The target is an HTH LytTR-type domain-containing protein from Bacillus manliponensis: MTLFIAEEKLIIYRKSQINVIPVNEIIFIEKSNKDTLIHTRNKNFSVNYTLKDLELKLPSNFIRCHRSFIINMNLIFEMRNLNENCYSIQFNNCKKDALFNKDNIRKISYLQCLKN

The starting binder is a nanobody (VHH): QVQLVESGGGLVQAEGSLRLSCLVSGDTSGLYNMGWYRQAPGKQREFVARIYGGGSTIYADSVRGRFTISKDNSKKTLYLQMGSLQPEDTAVYYCRLLDNDDYWGQGTQVTVSS

Predicted starting complex, target first:
Amino acid sequence: MTLFIAEEKLIIYRKSQINVIPVNEIIFIEKSNKDTLIHTRNKNFSVNYTLKDLELKLPSNFIRCHRSFIINMNLIFEMRNLNENCYSIQFNNCKKDALFNKDNIRKISYLQCLKN
Amino acid sequence: QVQLVESGGGLVQAEGSLRLSCLVSGDTSGLYNMGWYRQAPGKQREFVARIYGGGSTIYADSVRGRFTISKDNSKKTLYLQMGSLQPEDTAVYYCRLLDNDDYWGQGTQVTVSS
């Protein structure tokens, strides 16, 4: 499996197929046991790359916000308080949510006015 | 059509334990993003615990260390192991599945007596 970004697309070259995923359709990415799940609105894609590997390849609007999640900050609809350490991130037109460790709030450029 | 059915509630003495189960039936993409919520009389429904597709778990501060969420994908069942129960844990406990749609169970009553 080879994974790279070209012309605003995430390309997943597999033995039997090539997946072409527009980067702006990626909502969030989640660690899943041995693999990593890339979530889009319509379909999930399992890859054998780590969140660290994907963080290095993805554009800057993809934020490593939790040890198990990378989110597309351009698609955040709401950040709901779960406990003292975490938000649940709601996304536009998506029922699935992701975890956001509050220590990472400074990584969200348009929220920089929020004081520690 | 997805349905969620909770069971395992009941009356228990303080410091006791209960295990709640939530059976998921119908056509789902899997036991992906699930959780437990509770509602005490006269209060709003509150978050208790969530489990994500990758096994990540998160707990409300009031239950951390006492409750454990888990799932069994082969049985299509979500669990909540509740230990060291206190009277303030008395509530109706609801199972929730977040997939392309938001599904709730009908709830199971947990009553903790002193």
């Amino acid at each position: 499996m080879t994974l790279f970004i070209a012309e605003e697309k995430l390309i997943i070259y597999r033995k039997s197929q090539i997946n072409v995923i527009p980067v702006n359709e990626i909502i969030f990415i989640e660690k899943s046991n041995k693999d990593t799940l890339i979530h889009t609105r319509n379909k999930n894609f399992s890859v054998n790359y780590t969140l660290k590997d994907l963080e290095l390849k993805l554009p800057s609007n993809f934020i490593r916000c939790h040890r198990s999640f990378i989110i597309n900050m351009n698609l955040i609809f709401e950040m709901r308080n779960l406990n003292e350490n975490c938000y649940s991130i709601q996304f536009n037109n998506c029922k699935k949510d992701a975890l956001f460790n509050k220590d990472n709030i400074r990584k969200i450029s348009y929220l920089q006015c929020l004081k520690n | 059509q997805v349905q969620l059915v909770e069971s395992g509630g009941g009356l228990v003495q303080a410091e006791g334990s209960l295990r709640l189960s939530c059976l998921v039936s119908g056509d789902t993409s899997g036991l992906y993003n699930m959780g437990w919520y509770r509602q005490a009389p006269g209060k709003q429904r509150e978050f208790v615990a969530r489990i994500y597709g990758g096994g990540s778990t998160i707990y409300a501060d009031s239950v951390r260390g006492r409750f454990t969420i888990s799932k069994d994908n082969s049985k299509k069942t979500l669990y909540l192991q509740m230990g060291s129960l206190q009277p303030e844990d008395t509530a109706v406990y609801y199972c929730r599945l977040l997939d392309n749609d938001d599904y709730w169970g009908q709830g199971t009553q947990v009553t903790v007596s002193s």

The site spans strands and loops of the target. It includes a hydrophobic patch at F69, L82, C86 and L99, a charged loop at K95, K96 and D97, and polar stretches from E30 to N33 and at N83 and E84. At the start, binder F47, Y52 and I58 cover the patch, binder N33, R50 and Y52 engage target D97, and binder Y59, D61 and R64 meet target N83 and E84. Numbering is sequential along each chain, with no antibody scheme. All structures and effects on binding described here come from computation, and none has been measured. Each candidate is built on the baseline, the best design up to that point, and compared with it.

The first candidate combines T28I, S56I and L98Q, and predicted affinity rises. In CDR3, L98 only grazes the target's charged loop, whereas Q98 rests against target K95 and hydrogen bonds to its backbone. Binder N33 also gains a bond to the backbone of target D97. CDR2 gives up hydrogen bonds to target S68 and E30, and position 28 has no lasting contact. A polar residue beside a polar loop is a plausible source of the gain, though it is not isolated. All three mutations enter the baseline.

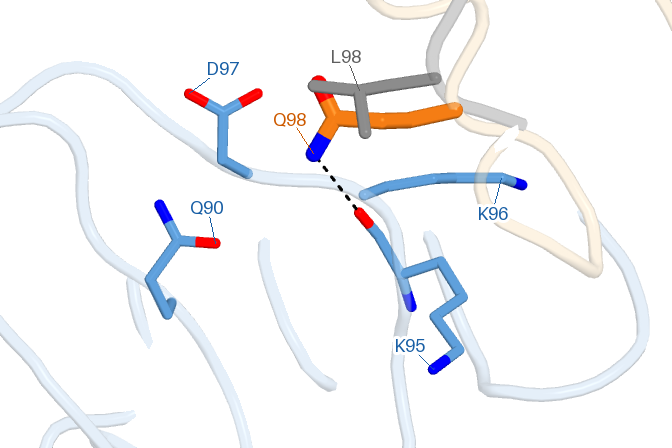
L98Q, with the old side chain in gray, the new one in orange, and target Q90, K95, K96 and D97 in blue. Here and below, any dashes link polar atoms that lie close in one sampled model; the discussion ignores those that don't recur across predictions.

With Y32F, N33F and Q98I, predicted affinity falls sharply. F33 in CDR1 and I98 still lie against the charged loop, but the hydrogen bonds from these positions to target D97 and K95 disappear. F32 makes no stable contact. Nonpolar packing appears to be a poor substitute for those bonds.

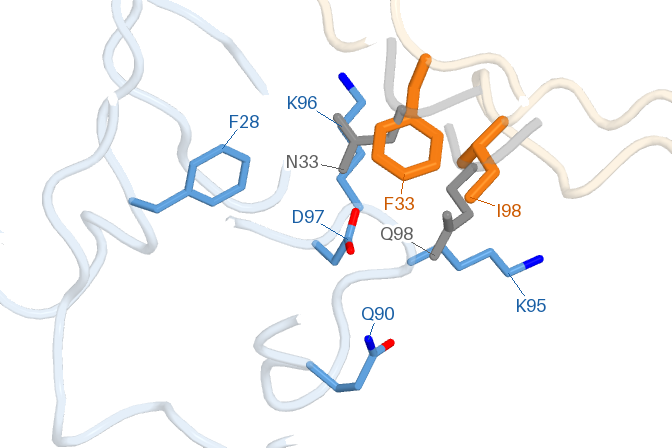
N33F and Q98I beside target K95, K96 and D97.

Y32K, Y52W and D99F bring a large predicted loss. In CDR2, W52 keeps contact with target F69 and L99 but lacks the tyrosine hydroxyl and loses the bond to target D97. Binder I58 also comes away from target L82 and N83, perhaps displaced by the larger ring. K32 and F99 remain at the margins.

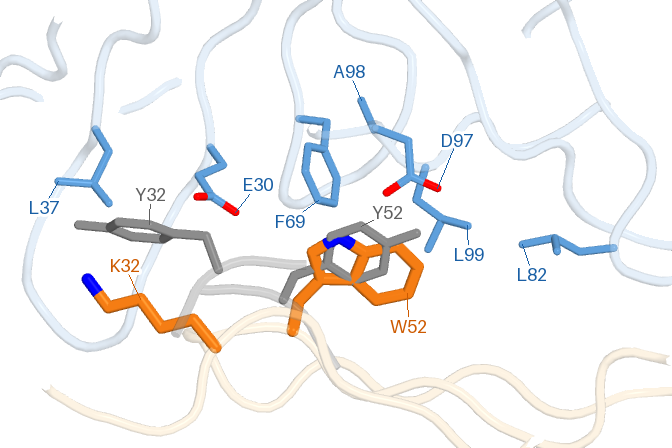
Y52W and Y32K with target L37, F69, D97 and L99.

N100D alone leaves predicted affinity about the same. An acid might be expected to pair with target K95 or K96, but this CDR3 residue only brushes them and forms no salt bridge. The baseline keeps N100.

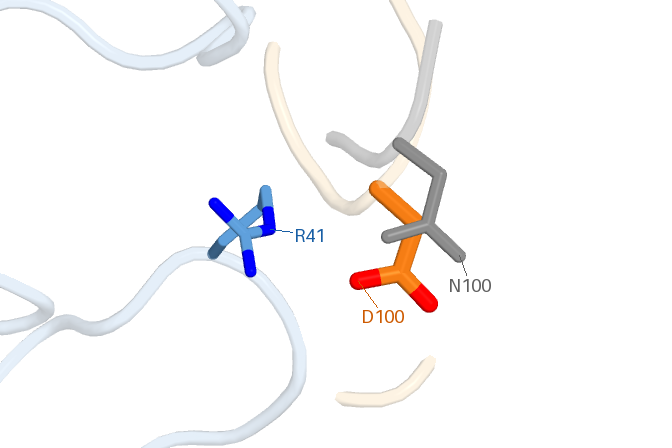
N100D, shown with target R41.

Predicted affinity is much lower with N33P, G54D and Q98L. P33 and L98 have no side-chain donors, and their positions lose the hydrogen bonds to target D97 and K95. New interactions appear, including a bond from D54 to target S68 and a salt bridge from binder D99 to target K96, but evidently do not compensate.

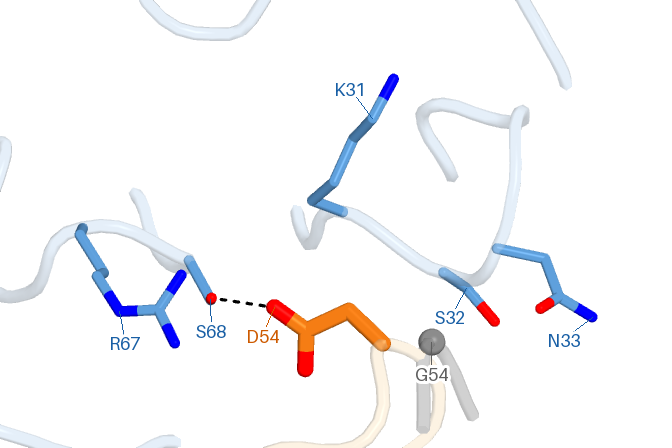
G54D near target K31, S32 and S68.

The single mutation I58Y is expected to reduce affinity greatly. In CDR2, I58 fits among target L82, N83, C86 and L99, while tyrosine retains only L82. The binder shifts, separating its F47 from target L82 and breaking the bonds from its N33 to target D97, despite new contacts elsewhere. The ring is probably too bulky for this space.

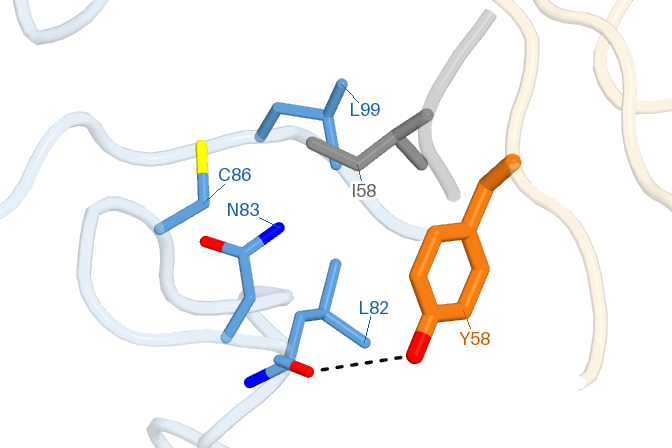
I58Y among target L82, N83, C86 and L99.

For M34E, G54D, D99N and D101G together, predicted affinity decreases steeply. The contacts do not explain it: D54 gains a hydrogen bond to target S68, and the rest hardly change. Position 34 usually points into a nanobody's core, where a charge could disturb the fold, and removing acids near target K95 and K96 may also cost something.

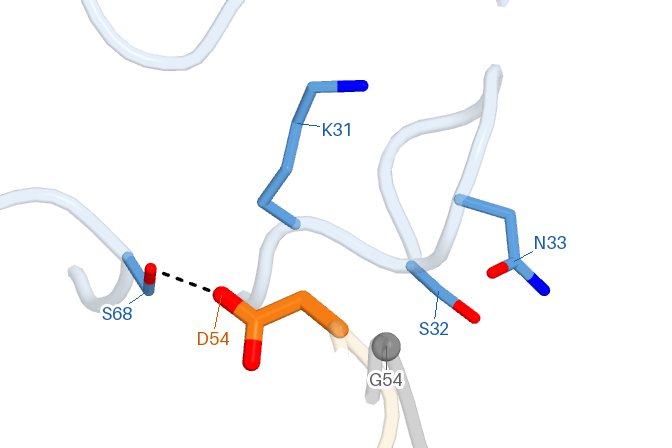
G54D with target K31, S32, N33 and S68.

A candidate carrying Y32V, Y59F and Q98Y has far lower predicted affinity. Y98 loses the bond to the backbone of target K95, and binder N33 loses its bonds to target D97, so the charged loop is again the likely cause. V32 has no stable contact. F59 still bonds to target N83, since that interaction uses the binder's main chain.

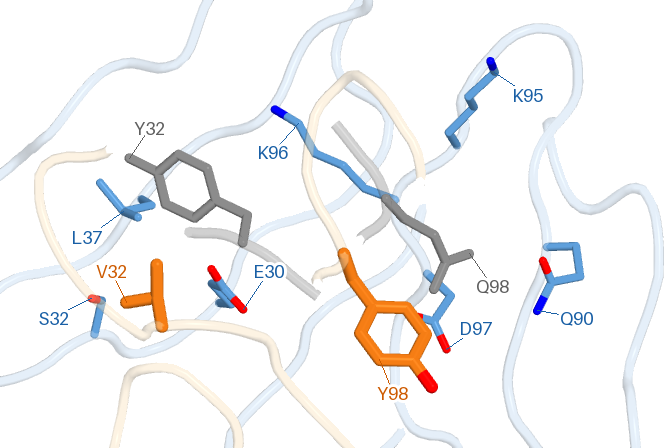
Q98Y and Y32V with target E30, L37, K95 and D97.

With Y32S by itself, predicted affinity increases. The CDR1 tyrosine only skims target E30, L37 and N44, and serine makes no lasting contact. The gains lie elsewhere: binder S29 hydrogen bonds to target K96, binder D99 forms a salt bridge with that lysine, and binder Q98 bonds to target Q90. Removing the ring may let neighboring loops settle closer. Y32S is carried forward.

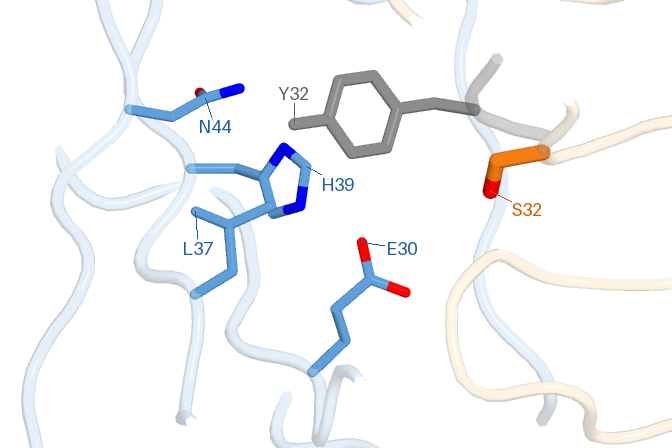
Y32S, shown with target E30, L37, H39 and N44.

G54L, Y59N, D99Q and N100E give a predicted loss. L54 adds packing along target K31, S32 and N33, but neutral Q99 cannot keep the salt bridge to target K96, and the recently gained bonds from binder S29 and Q98 vanish. Contacts at positions 59 and 100 are unchanged. The lost polar interactions may outweigh the added surface.

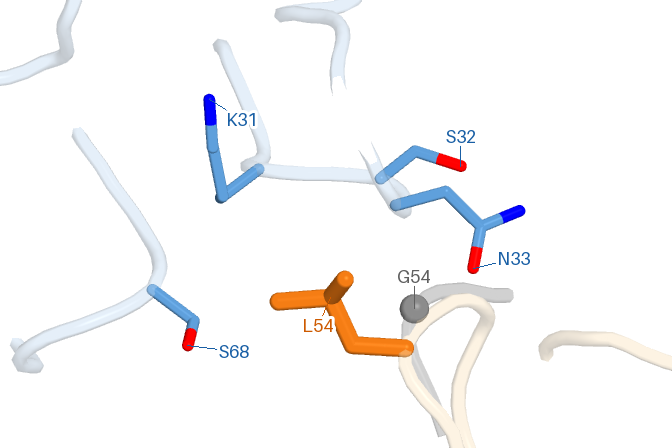
G54L alongside target K31, S32 and N33.

Next come G30S, N33Q, R50K and G53A, and predicted affinity is higher. Q33 keeps the bond to the backbone of target D97, though not to its side chain, while K50 preserves the salt bridge. S30 and A53 make little or no contact themselves, but binder L31 now lies against target L37 and N44, and the backbone of binder G54 bonds to target E30. This wider footprint may offset lost contacts with target N83, Q90 and K96, although no one mutation can be credited. All four join the baseline.

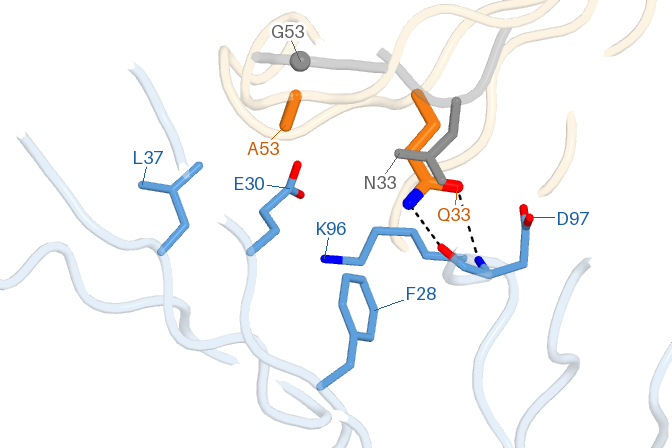
N33Q and G53A with target E30, L37, K96 and D97.

The reversion Q33N has little effect on predicted affinity. Asparagine bonds to the side chain of target D97 instead of its backbone. Binder L31 loses its packing, A53 meets target E30, and binder G54 switches its bond to target K31. The two arrangements seem comparable, and Q33 stays.

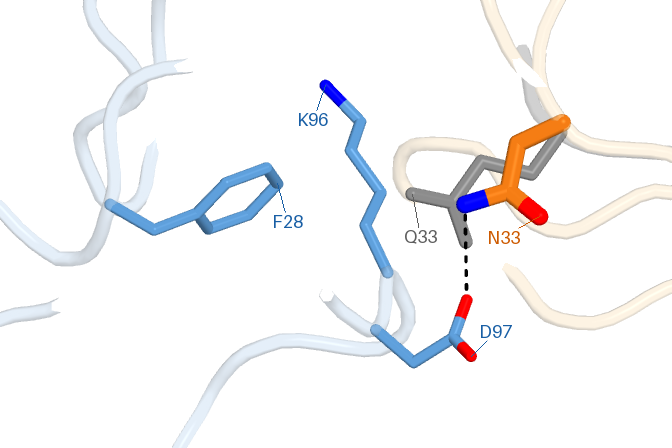
Q33N beside target F28, K96 and D97.

Y52L, G54S and Y59H are expected to reduce affinity substantially. Like tryptophan, L52 covers target F69 and L99 without bonding to D97, which suggests that hydrophobic contact is only part of this position's job. S54 loses the backbone bond to target E30, another possible cost, while H59 keeps the one to target N83.

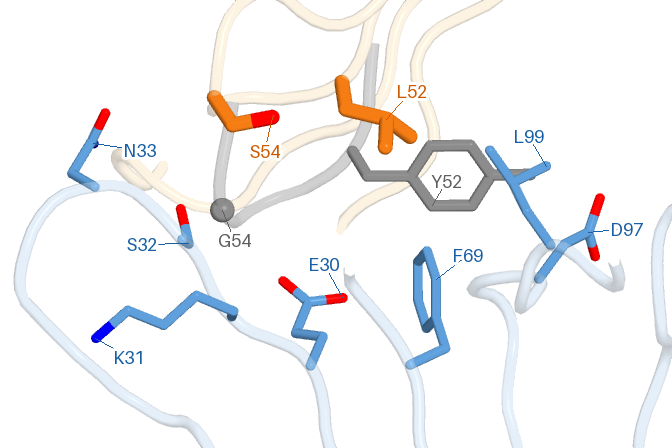
Y52L and G54S with target E30, F69, D97 and L99.

With K50N, G54A, I58G and D102P, predicted affinity falls a long way. No reliable pose emerges, so the new contacts cannot be read. The candidate removes both the charge that pairs with target D97 and the side chain that meets target L82, C86 and L99, and either could contribute.

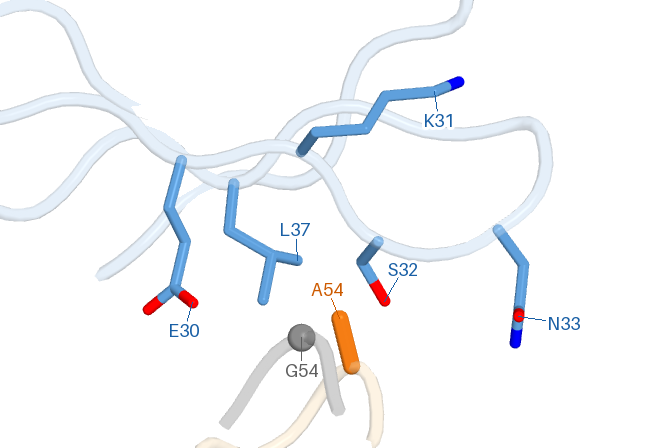
G54A near target E30, K31 and S32, with the candidate overlaid on the baseline's pose.

Combining K50R, Y52N and Y59F produces a large predicted loss. R50 keeps the salt bridge to target D97, and F59 the backbone bond to target N83. The short N52, however, scarcely reaches target F69 and L99 and no longer bonds to D97, and binder G54 releases target E30. Losing Y52 is the likeliest cause.

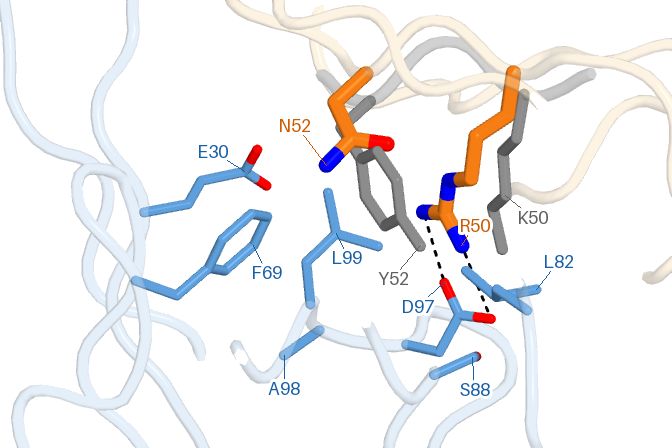
Y52N and K50R with target F69, D97 and L99.

Predicted affinity holds roughly steady with Q33E. Glutamate retains the packing against target K96 and the bond to the backbone of target D97. Its charge sits close to target E30 and D97, and binder Y52 packs less against D97, yet there is no clear net penalty. The mutation is not adopted.

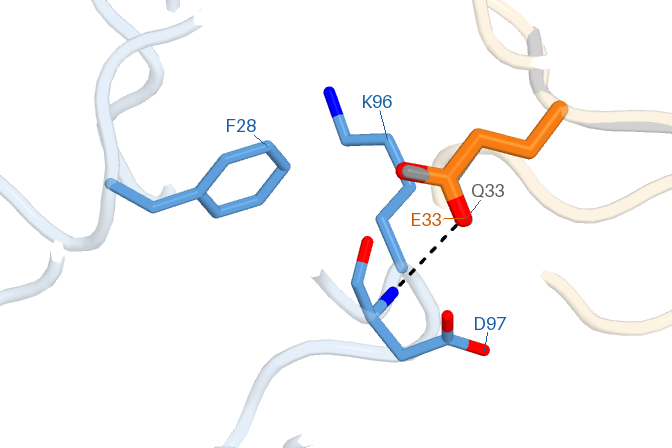
Q33E next to target F28, K96 and D97.

When G54D, I56K and D99Q are combined, predicted affinity decreases markedly. D54 touches target S32 but forfeits the backbone bond to target E30. K56 trades contact with target S68 for H66 and brings a positive charge near target R67. Either CDR2 change could be responsible, while position 99 is peripheral both before and after.

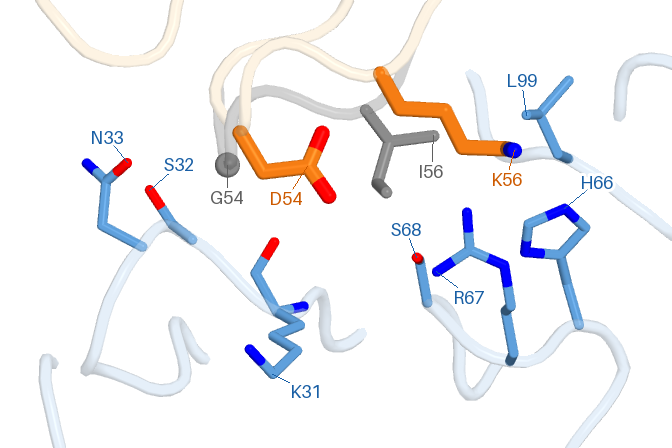
I56K and G54D with target S32, H66, R67 and S68.

L31M, I58A and D99L make no clear difference to predicted affinity. M31 adds target H39 to its contacts, A58 keeps only target L99, and the salt bridge from binder R64 to target E84 is lost. L99 on the binder stays peripheral. Gains and losses may cancel, but position 58 seems to tolerate alanine better than tyrosine. The baseline is kept.

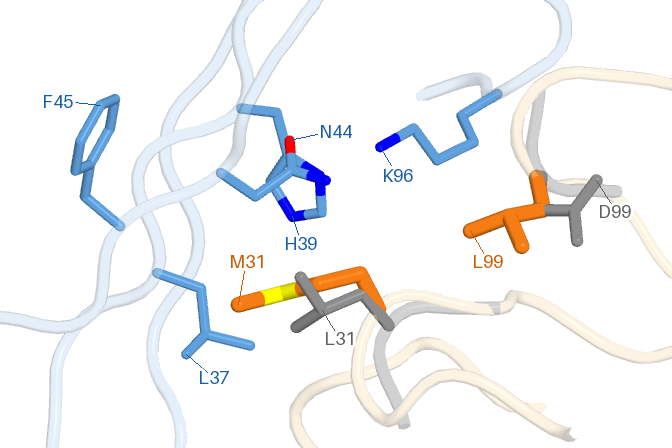
L31M and D99L with target L37, H39, N44 and K96.

With D101M, predicted affinity is essentially unchanged. Either side chain at this CDR3 position only grazes target K95, so the charge appears to contribute little. D101 remains.

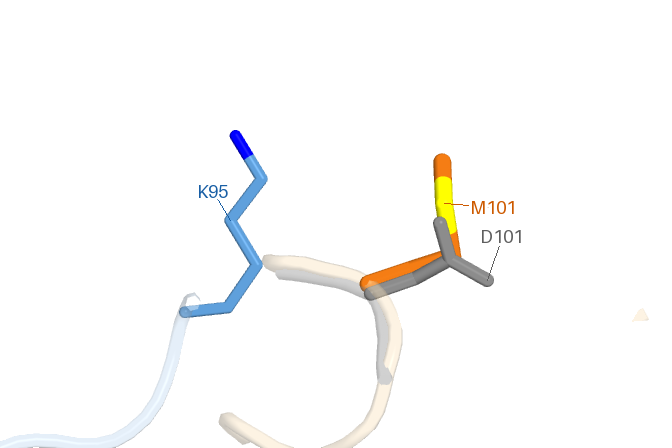
D101M near target K95.

The best design overall carries T28I, G30S, Y32S, N33Q, R50K, G53A, S56I and L98Q. Its interface is confidently modelled, and its predicted affinity is far higher than that of the starting nanobody.

Its sequence is: QVQLVESGGGLVQAEGSLRLSCLVSGDISSLSQMGWYRQAPGKQREFVAKIYAGGITIYADSVRGRFTISKDNSKKTLYLQMGSLQPEDTAVYYCRLQDNDDYWGQGTQVTVSS

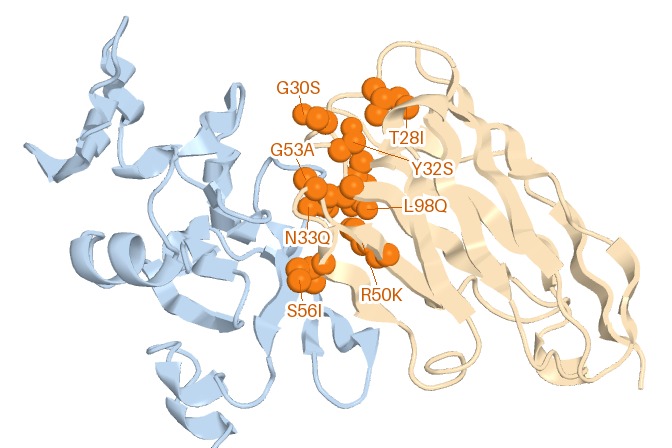
The final complex, with the target in pale blue, the binder in pale orange, and side chains that differ from the start as orange spheres.

The predictions favor a binder that surrounds target D97 with polar partners while covering the adjacent hydrophobic patch. Binder Y52 does both, and every candidate replacing it shows a large predicted loss, though always alongside other mutations. Around it, the favored designs have a positive charge at position 50, a hydrogen-bonding side chain at 33 (glutamine, asparagine and glutamate fare similarly), and glutamine at 98 to reach the backbone of target K95.

On the patch, the models favor a moderately sized aliphatic residue such as isoleucine at binder position 58, supported by F47. At one edge, they favor a small serine at 32, a hydrophobic residue at 31 against target L37, and glycine at 54, whose backbone bonds to target E30. At the other, the backbone of binder position 59 and framework residues D61 and R64 hold target N83 and E84.

The predictions argue against tyrosine at binder position 58 and, on the weaker evidence of combined mutations, against nonpolar or aromatic residues at 33 and 98, replacement of G54, and lysine at 56 near target R67. The single mutations at binder positions 100 and 101 offer no predicted gain.